Reading a minibinder's interface with sirohydrochlorin chelatase

The surface covered here is a patch of sirohydrochlorin chelatase from Thermodesulfovibrio sp., formed by helix ends, neighbouring loops and the start of a strand. The binder is a helical miniprotein of 89 residues. Nothing below comes from a binding experiment: every structure and every effect is a prediction.

Target sequence: MDRVIIVSHGSLKKEANNLQKLTELVSKKISFNLENIKHAYLQHATPSVEDTIRQCINEGAMKIIIFPLFISSGKHVKNDIPEIISKFKKETPHIDIVYTEPLGLDEKIAEIIAERIKEAIKSGDEPI

Starting binder: DREKEIRKNAAKNLKAAIKSRKNLSKKKKEKMIKVVDKYAKDSKEFTAVHAAINIYLLNGRAAFEKALKRVKGDPTFEKIFKEVEKILQ

In silico complex, binder last:
């Protein structure tokens, strides 16, 4: 049984930690039961990445797919998350743990940004 | 020790899940419970036996066999998964 974990940085301001809507949208796109797609925070919020992986293991996951919701491939993407993954790969060799490419500088991201900017250019007078 | 208590509780829960399983013979249940107790004291061995049985109970024989192939590089996991495999035959 497969699990997906969407990982973000996390914020000390609780109102900024709102991944639930994005998680629901993604679950529909990949045809996952919402219970099988989770979000986790690297810092400052719960649930943590480590606790979420442990929850997936206890639920009987055979494959855990970890998606880093980060635009750039900084220290968190290149070092911190891989270290956690490496730990769990050693502790639970029966599970296939897959680390995807991050959100990154994808052409689809540029398309979204361009769409927002073009809409603002057309309205002319109402930036918010 | 908090970790030892967590392991004891996990062993209790696993044994309860084995006992409640309708599609396992009483003899297989008894053998599984003995294997859980056999490996309950060592942290790595318990992780292996818990994984082997829990995967079978939750995901079935095919998932168990897939996990057995994945653990071939780990002598502890491979030994314990093979011991559970023998019970399932």

Each mutant is made from the incumbent, the best design up to that point, and compared with it. Substitutions are always in the binder. The first incumbent is the starting design, which has no reliably modelled position on the target.

Q: The A51F, V71L mutant and the incumbent are predicted to bind about equally. True or false?

A: False; the mutant is predicted to bind worse. It enlarges hydrophobic side chains in the binder's third and fourth helices. Neither design docks convincingly, so contacts cannot explain the loss.

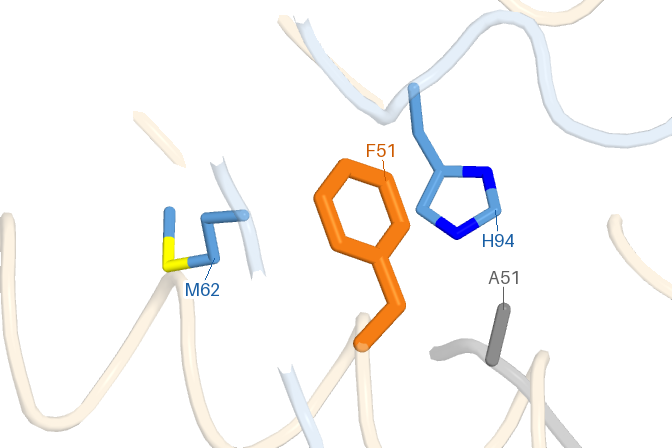
A51F near target Met62 and His94; in the close-ups the old side chain is gray, the new one orange and target residues blue. Each close-up shows one of several predicted models, with close polar atoms joined by dashes; some don't hold up in repeat predictions, and the text doesn't count them.

Q: Should F77D be considered a predicted gain-of-binding mutant?

A: No, it loses predicted binding. An aromatic ring in the fifth helix becomes a small, charged carboxylate. That may cost hydrophobic packing, but there is no dependable complex in which to check.

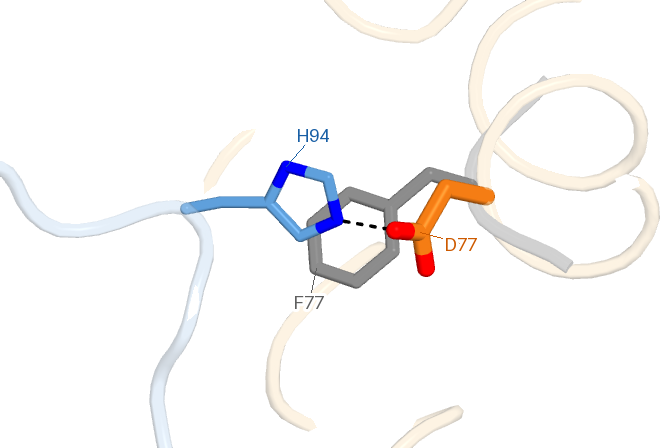
F77D with target His94, the old binder laid onto the new pose.

Q: Can F77Y be regarded as beneficial for modelled engagement of the target?

A: No, it is predicted to be detrimental. Tyrosine keeps the ring and adds only a hydroxyl. Placement remains uncertain, but the two mutants together suggest that binder position 77 dislikes added polarity. The starting design remains the incumbent.

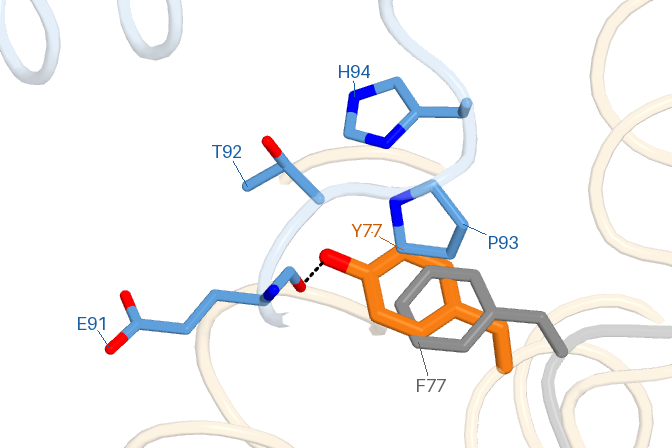
F77Y with target Glu91, Thr92, Pro93 and His94.

Q: What are K8E, A17K and A51G together likely to do to binding?

A: Likely enhance it, and a credible complex now appears. Binder Lys17, in the first helix, grazes target Asn58; binder Gly51, in the third, grazes target His94; binder Glu8 makes no lasting contact. Removing the methyl at 51 might let its helix settle closer, though no substitution can be credited alone. This mutant becomes the incumbent.

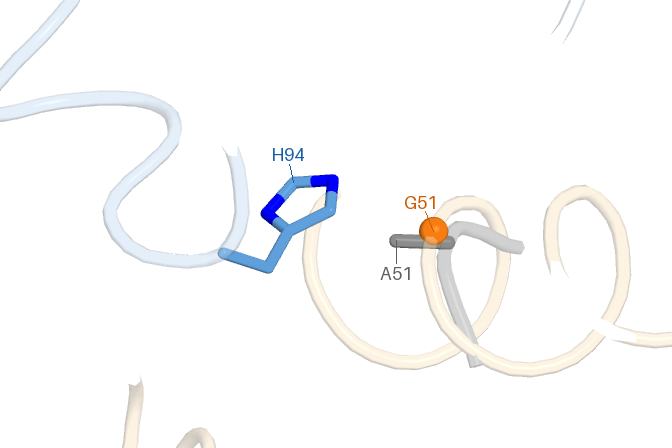
A51G with target His94.

Q: Is predicted binding lower or higher after G51T?

A: Much lower. Binder Gly51 lies just within reach of target His94, and with threonine the docking becomes unreliable. There is probably little room here for a side chain, which also fits the earlier results with alanine and phenylalanine. Glycine stays.

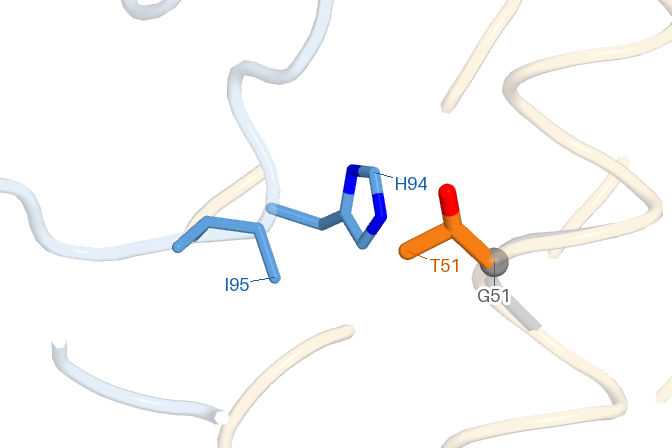
G51T with target His94 and Ile95, the mutant laid onto the earlier design's pose.

Q: The A63V, F81R mutant is expected to bind about as well as the incumbent. True or false?

A: False; predicted binding is worse. Binder Ala63, in the fourth helix, rests against target Met62, and binder Phe81, in the fifth, against target His94. The mutant has no trustworthy placement. Trading a ring for a charged chain beside His94 is a plausible cause, but the valine may contribute.

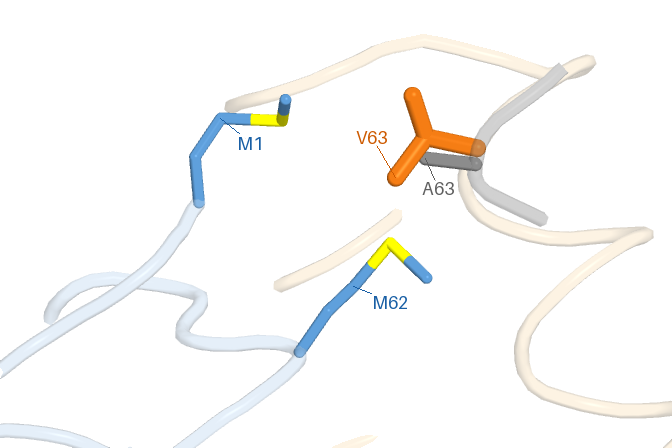
A63V with target Met1 and Met62.

Q: Should T47K, V71L and F77L count as a gain in predicted binding?

A: No, they bring a large predicted loss. In the incumbent, binder Thr47 brushes target Glu91, Thr92 and His94, while binder Val71 and Phe77 both lean on target Pro93 and His94. The mutant no longer docks clearly. Both leucines are hydrophobic, so shape may matter around this loop, although the lysine could also be responsible.

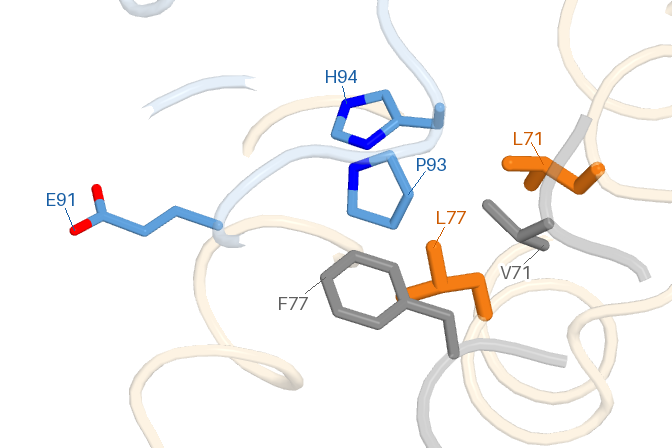
F77L and V71L with target Glu91, Pro93 and His94.

Q: Can A63P, V71M and F81E be regarded as beneficial in the model?

A: No, they are predicted to be severely detrimental. The original binder residues cover target Met62, Pro93 and His94, and the mutant finds no definite position. Proline can disturb a helix, methionine is longer than valine, and glutamate puts charge in place of a ring. Any of these could be the cause.

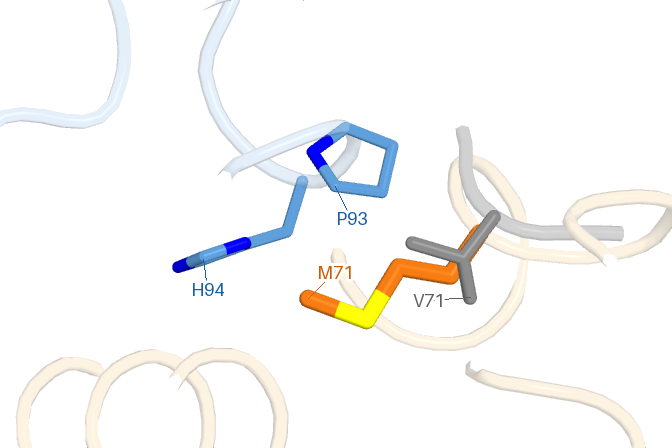
V71M with target Pro93 and His94, the mutant laid onto the earlier design's pose.

Q: What is A63Y likely to do to binding?

A: Likely nothing. Binder Tyr63 lies against target Met62 just as alanine does. This position evidently has room for a large side chain, so bulk at 63 is an unlikely explanation for the earlier losses. The incumbent keeps alanine.

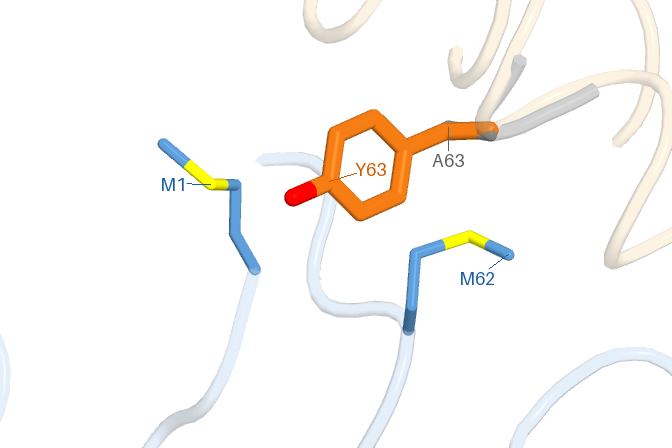
A63Y with target Met1 and Met62.

Q: Is modelled binding lower or higher after N59V and A67L?

A: Far lower. Binder Asn59, in the third helix, touches target Met1 and hydrogen-bonds to the backbone of target Gly60; binder Ala67, in the fourth, skims target Met62 and His94. The mutant's placement is doubtful. Valine's side chain cannot make that bond, and leucine may crowd the interface, but the effects are not separated.

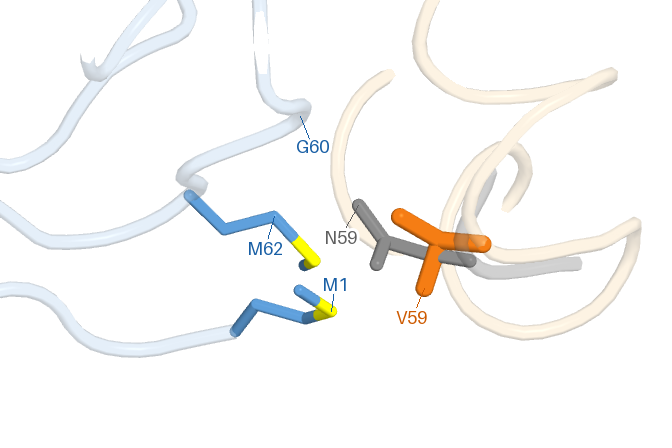
N59V with target Met1, Gly60 and Met62.

Q: The N13Q mutant and the incumbent bind about equally in the model. True or false?

A: False; the mutant is predicted to bind better. Binder position 13, in the first helix, has no consistent target contact before or after, so the interface does not explain the gain. Glutamine generally suits helices better than asparagine and may steady the fold. This mutant is the new incumbent.

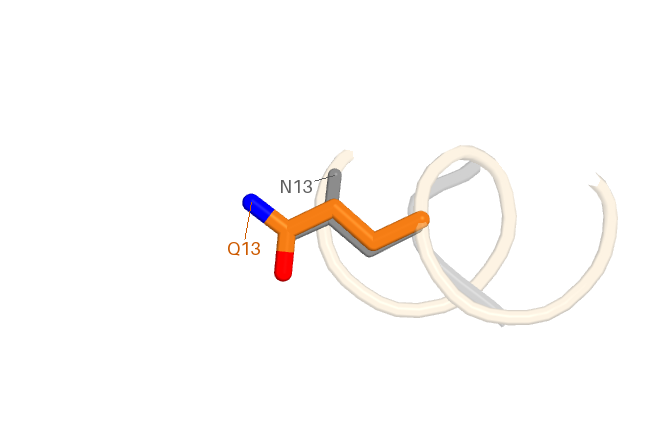
N13Q, with no target residue close enough to draw.

Q: Should N54I with L58A be considered a predicted gain-of-binding mutant?

A: Yes, it gains predicted binding. Both sit in the third helix. Binder Asn54 hydrogen-bonds to the backbone of target Ile57 and Asn58, whereas Ile54 rests on target Gly60. Binder Leu58 presses against target Glu59, whereas Ala58 only brushes Glu59 and Gly60. Glycine leaves its backbone accessible, and the pair may fit that surface closely enough to outweigh the lost bonds. Both substitutions are carried forward.

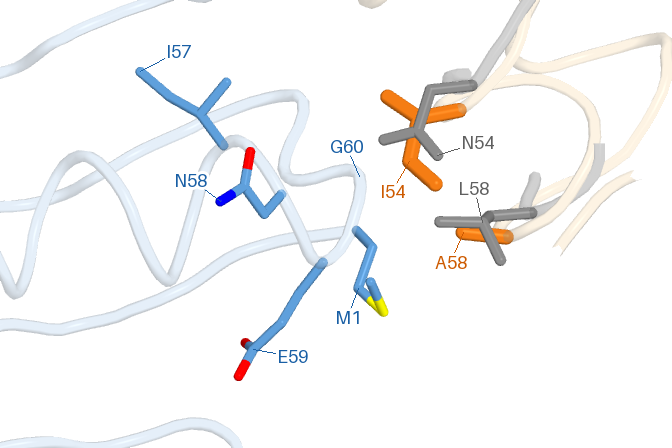
N54I and L58A with target Met1, Ile57, Asn58, Glu59 and Gly60.

Q: Can I54A, K66F and V71A be regarded as beneficial for predicted engagement?

A: No, they are strongly detrimental in the model, and the docking becomes uncertain. In the incumbent, binder Ile54 meets target Gly60, binder Lys66 meets target Met62, and binder Val71 meets target His94. The alanines probably leave gaps, though the new ring at 66 may also fit poorly.

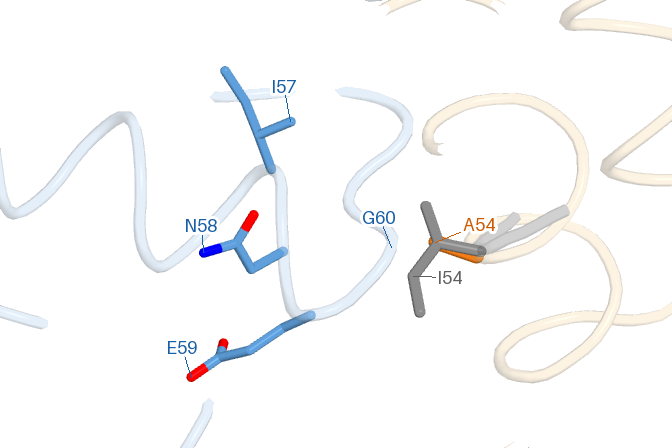
I54A with target Ile57, Asn58, Glu59 and Gly60.

Q: What are N59L and K66E likely to do to binding?

A: Likely diminish it. Binder Leu59 touches target Met1 and Met62 but gives up asparagine's hydrogen bond to target Gly60. Binder Glu66 reverses a charge yet still contacts target Met62. Nearby, binder Ala63 loses Met62, and binder Arg70 shifts its backbone partners on the target from Pro93 and Ile95 to Met62 and His94. Both mutants lacking Asn59 fare worse, suggesting that its bond matters, though neither isolates it.

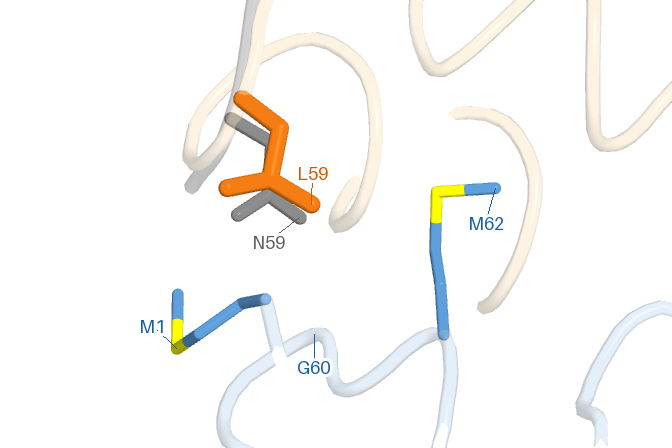
N59L with target Met1, Gly60 and Met62.

Q: Is predicted binding lower or higher after I55M, R70M and F77N?

A: Much lower. Binder Arg70, in the fourth helix, hydrogen-bonds to the backbone of target Pro93 and Ile95, lies along His94, Ile95 and Asp96, and forms a salt bridge with Asp96. Methionine keeps only the His94 contact. Binder Asn77 retains target Pro93 but loses His94, while binder Met55 touches target Met62 as isoleucine does.

Binder Ile54 and Lys66 also lose their partners, and new contacts from binder Lys17, Thr47 and Asn59 do not compensate. Losing arginine's polar network is a likely cause, possibly shared with losing the ring at 77.

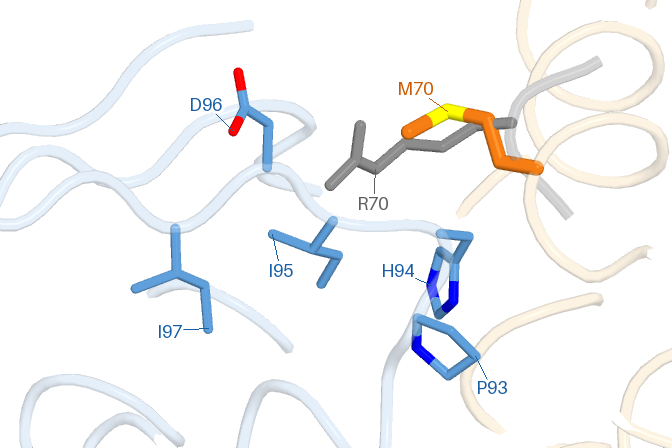
R70M with target Pro93, His94, Ile95, Asp96 and Ile97.

Q: The K17A, I54V, A58F mutant is predicted to match the incumbent's binding. True or false?

A: False; predicted binding is far worse. Binder Ala17 loses lysine's light contact with target Asn58. Binder Val54 only skims target Ile57 through Gly60, where isoleucine sits firmly on Gly60, and binder Phe58 makes only glancing contacts despite its size. Binder Ala67 does gain target Met62. The result is consistent with this stretch preferring isoleucine at 54 beside a small residue at 58.

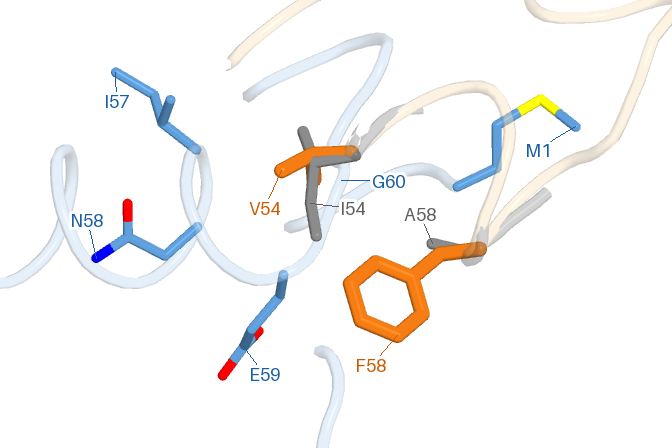
I54V and A58F with target Met1, Ile57, Asn58, Glu59 and Gly60.

Q: Should T47N with A63G be considered a gain in modelled binding?

A: Yes, it gains predicted binding. Binder Asn47, in the third helix, replaces threonine's faint contacts with a hydrogen bond to the backbone of target Glu91, while binder Gly63 keeps only slight contact with target Met62. Binder Ile55, Ala58 and Asn59 gain packing against target His94, Gly60 and Met62 respectively, although binder Arg70 loses its bond to target Pro93. The third helix seems to seat more snugly, through either substitution or both. This mutant becomes the incumbent.

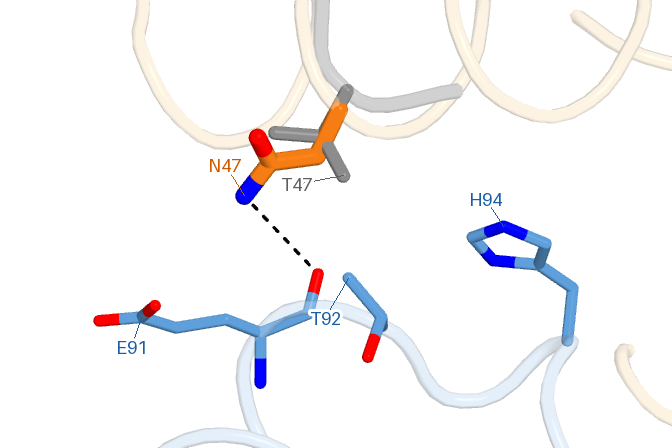
T47N with target Glu91, Thr92 and His94.

Q: Can A10M and V71I be regarded as beneficial for predicted engagement?

A: No, they are inconsequential in the model. Binder Met10, in the first helix, grazes target Ile57 as well as the Asn58 that alanine reaches. Binder Ile71 covers target Pro93 and His94 just as valine does, perhaps because both branch close to the backbone. The incumbent stays.

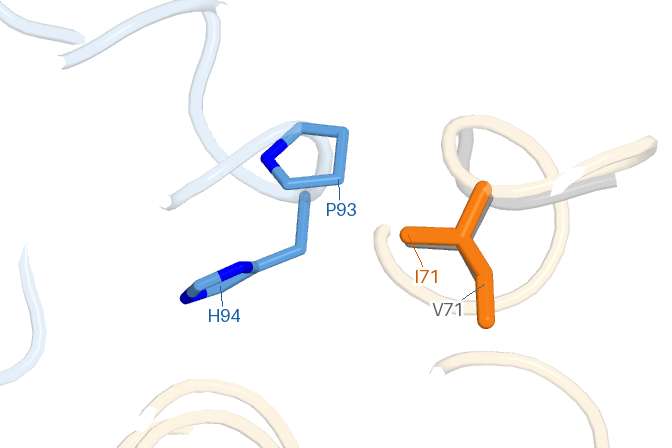
V71I with target Pro93 and His94.

The best design overall is the T47N, A63G mutant, which also carries K8E, N13Q, A17K, A51G, N54I and L58A. It has a confidently modelled interface and is predicted to bind far better than the start.

Final binder: DREKEIRENAAKQLKAKIKSRKNLSKKKKEKMIKVVDKYAKDSKEFNAVHGAIIIYLANGRAGFEKALKRVKGDPTFEKIFKEVEKILQ

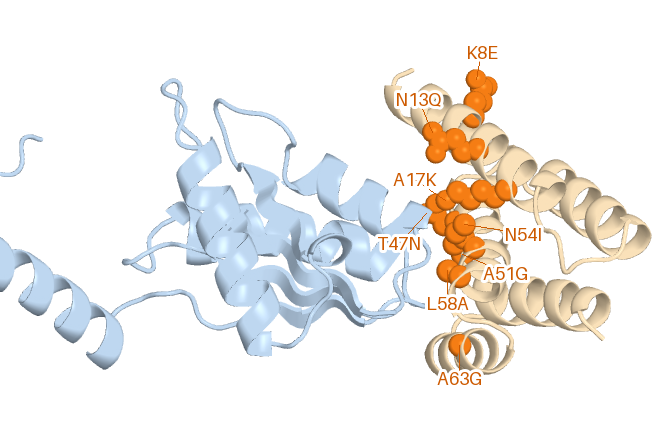
The final complex, with the target pale blue, the binder pale orange and side chains that differ from the start as orange spheres.

What does this target want? Around its Pro93 and His94, the predictions favor a hydrophobic cradle: binder Phe77, Phe81, Ile55 and valine or isoleucine at 71, with side-chain-free Gly51 leaving room. They favor polar groups at the edges of that loop, with binder Asn47 bonding to the backbone of target Glu91, and binder Arg70 bonding to that of Ile95 while lying against His94 and Asp96.

Along the target's other helix end and loop, they favor binder Ile54 and a small Ala58 over target Gly60, binder Asn59 bonding to the backbone of target Met1 and Gly60, and binder Ile55 and Lys66 against target Met62. Binder Lys17 and His50 hydrogen-bond to target Asn58, and binder Ile6 rests on target Arg54, though positions 6 and 50 are untested. Away from the contacts, glutamine is preferred to asparagine at binder position 13, and position 63 accepts quite different sizes.

The clearest things to avoid are added bulk at binder position 51 and polarity at 77. The predictions also discourage charge at 81, hydrophobic replacements for Asn59 or Arg70, shrinking Ile54, a large ring at 58, and leucine, methionine or alanine at 71, although these warnings all come from mutants with several substitutions.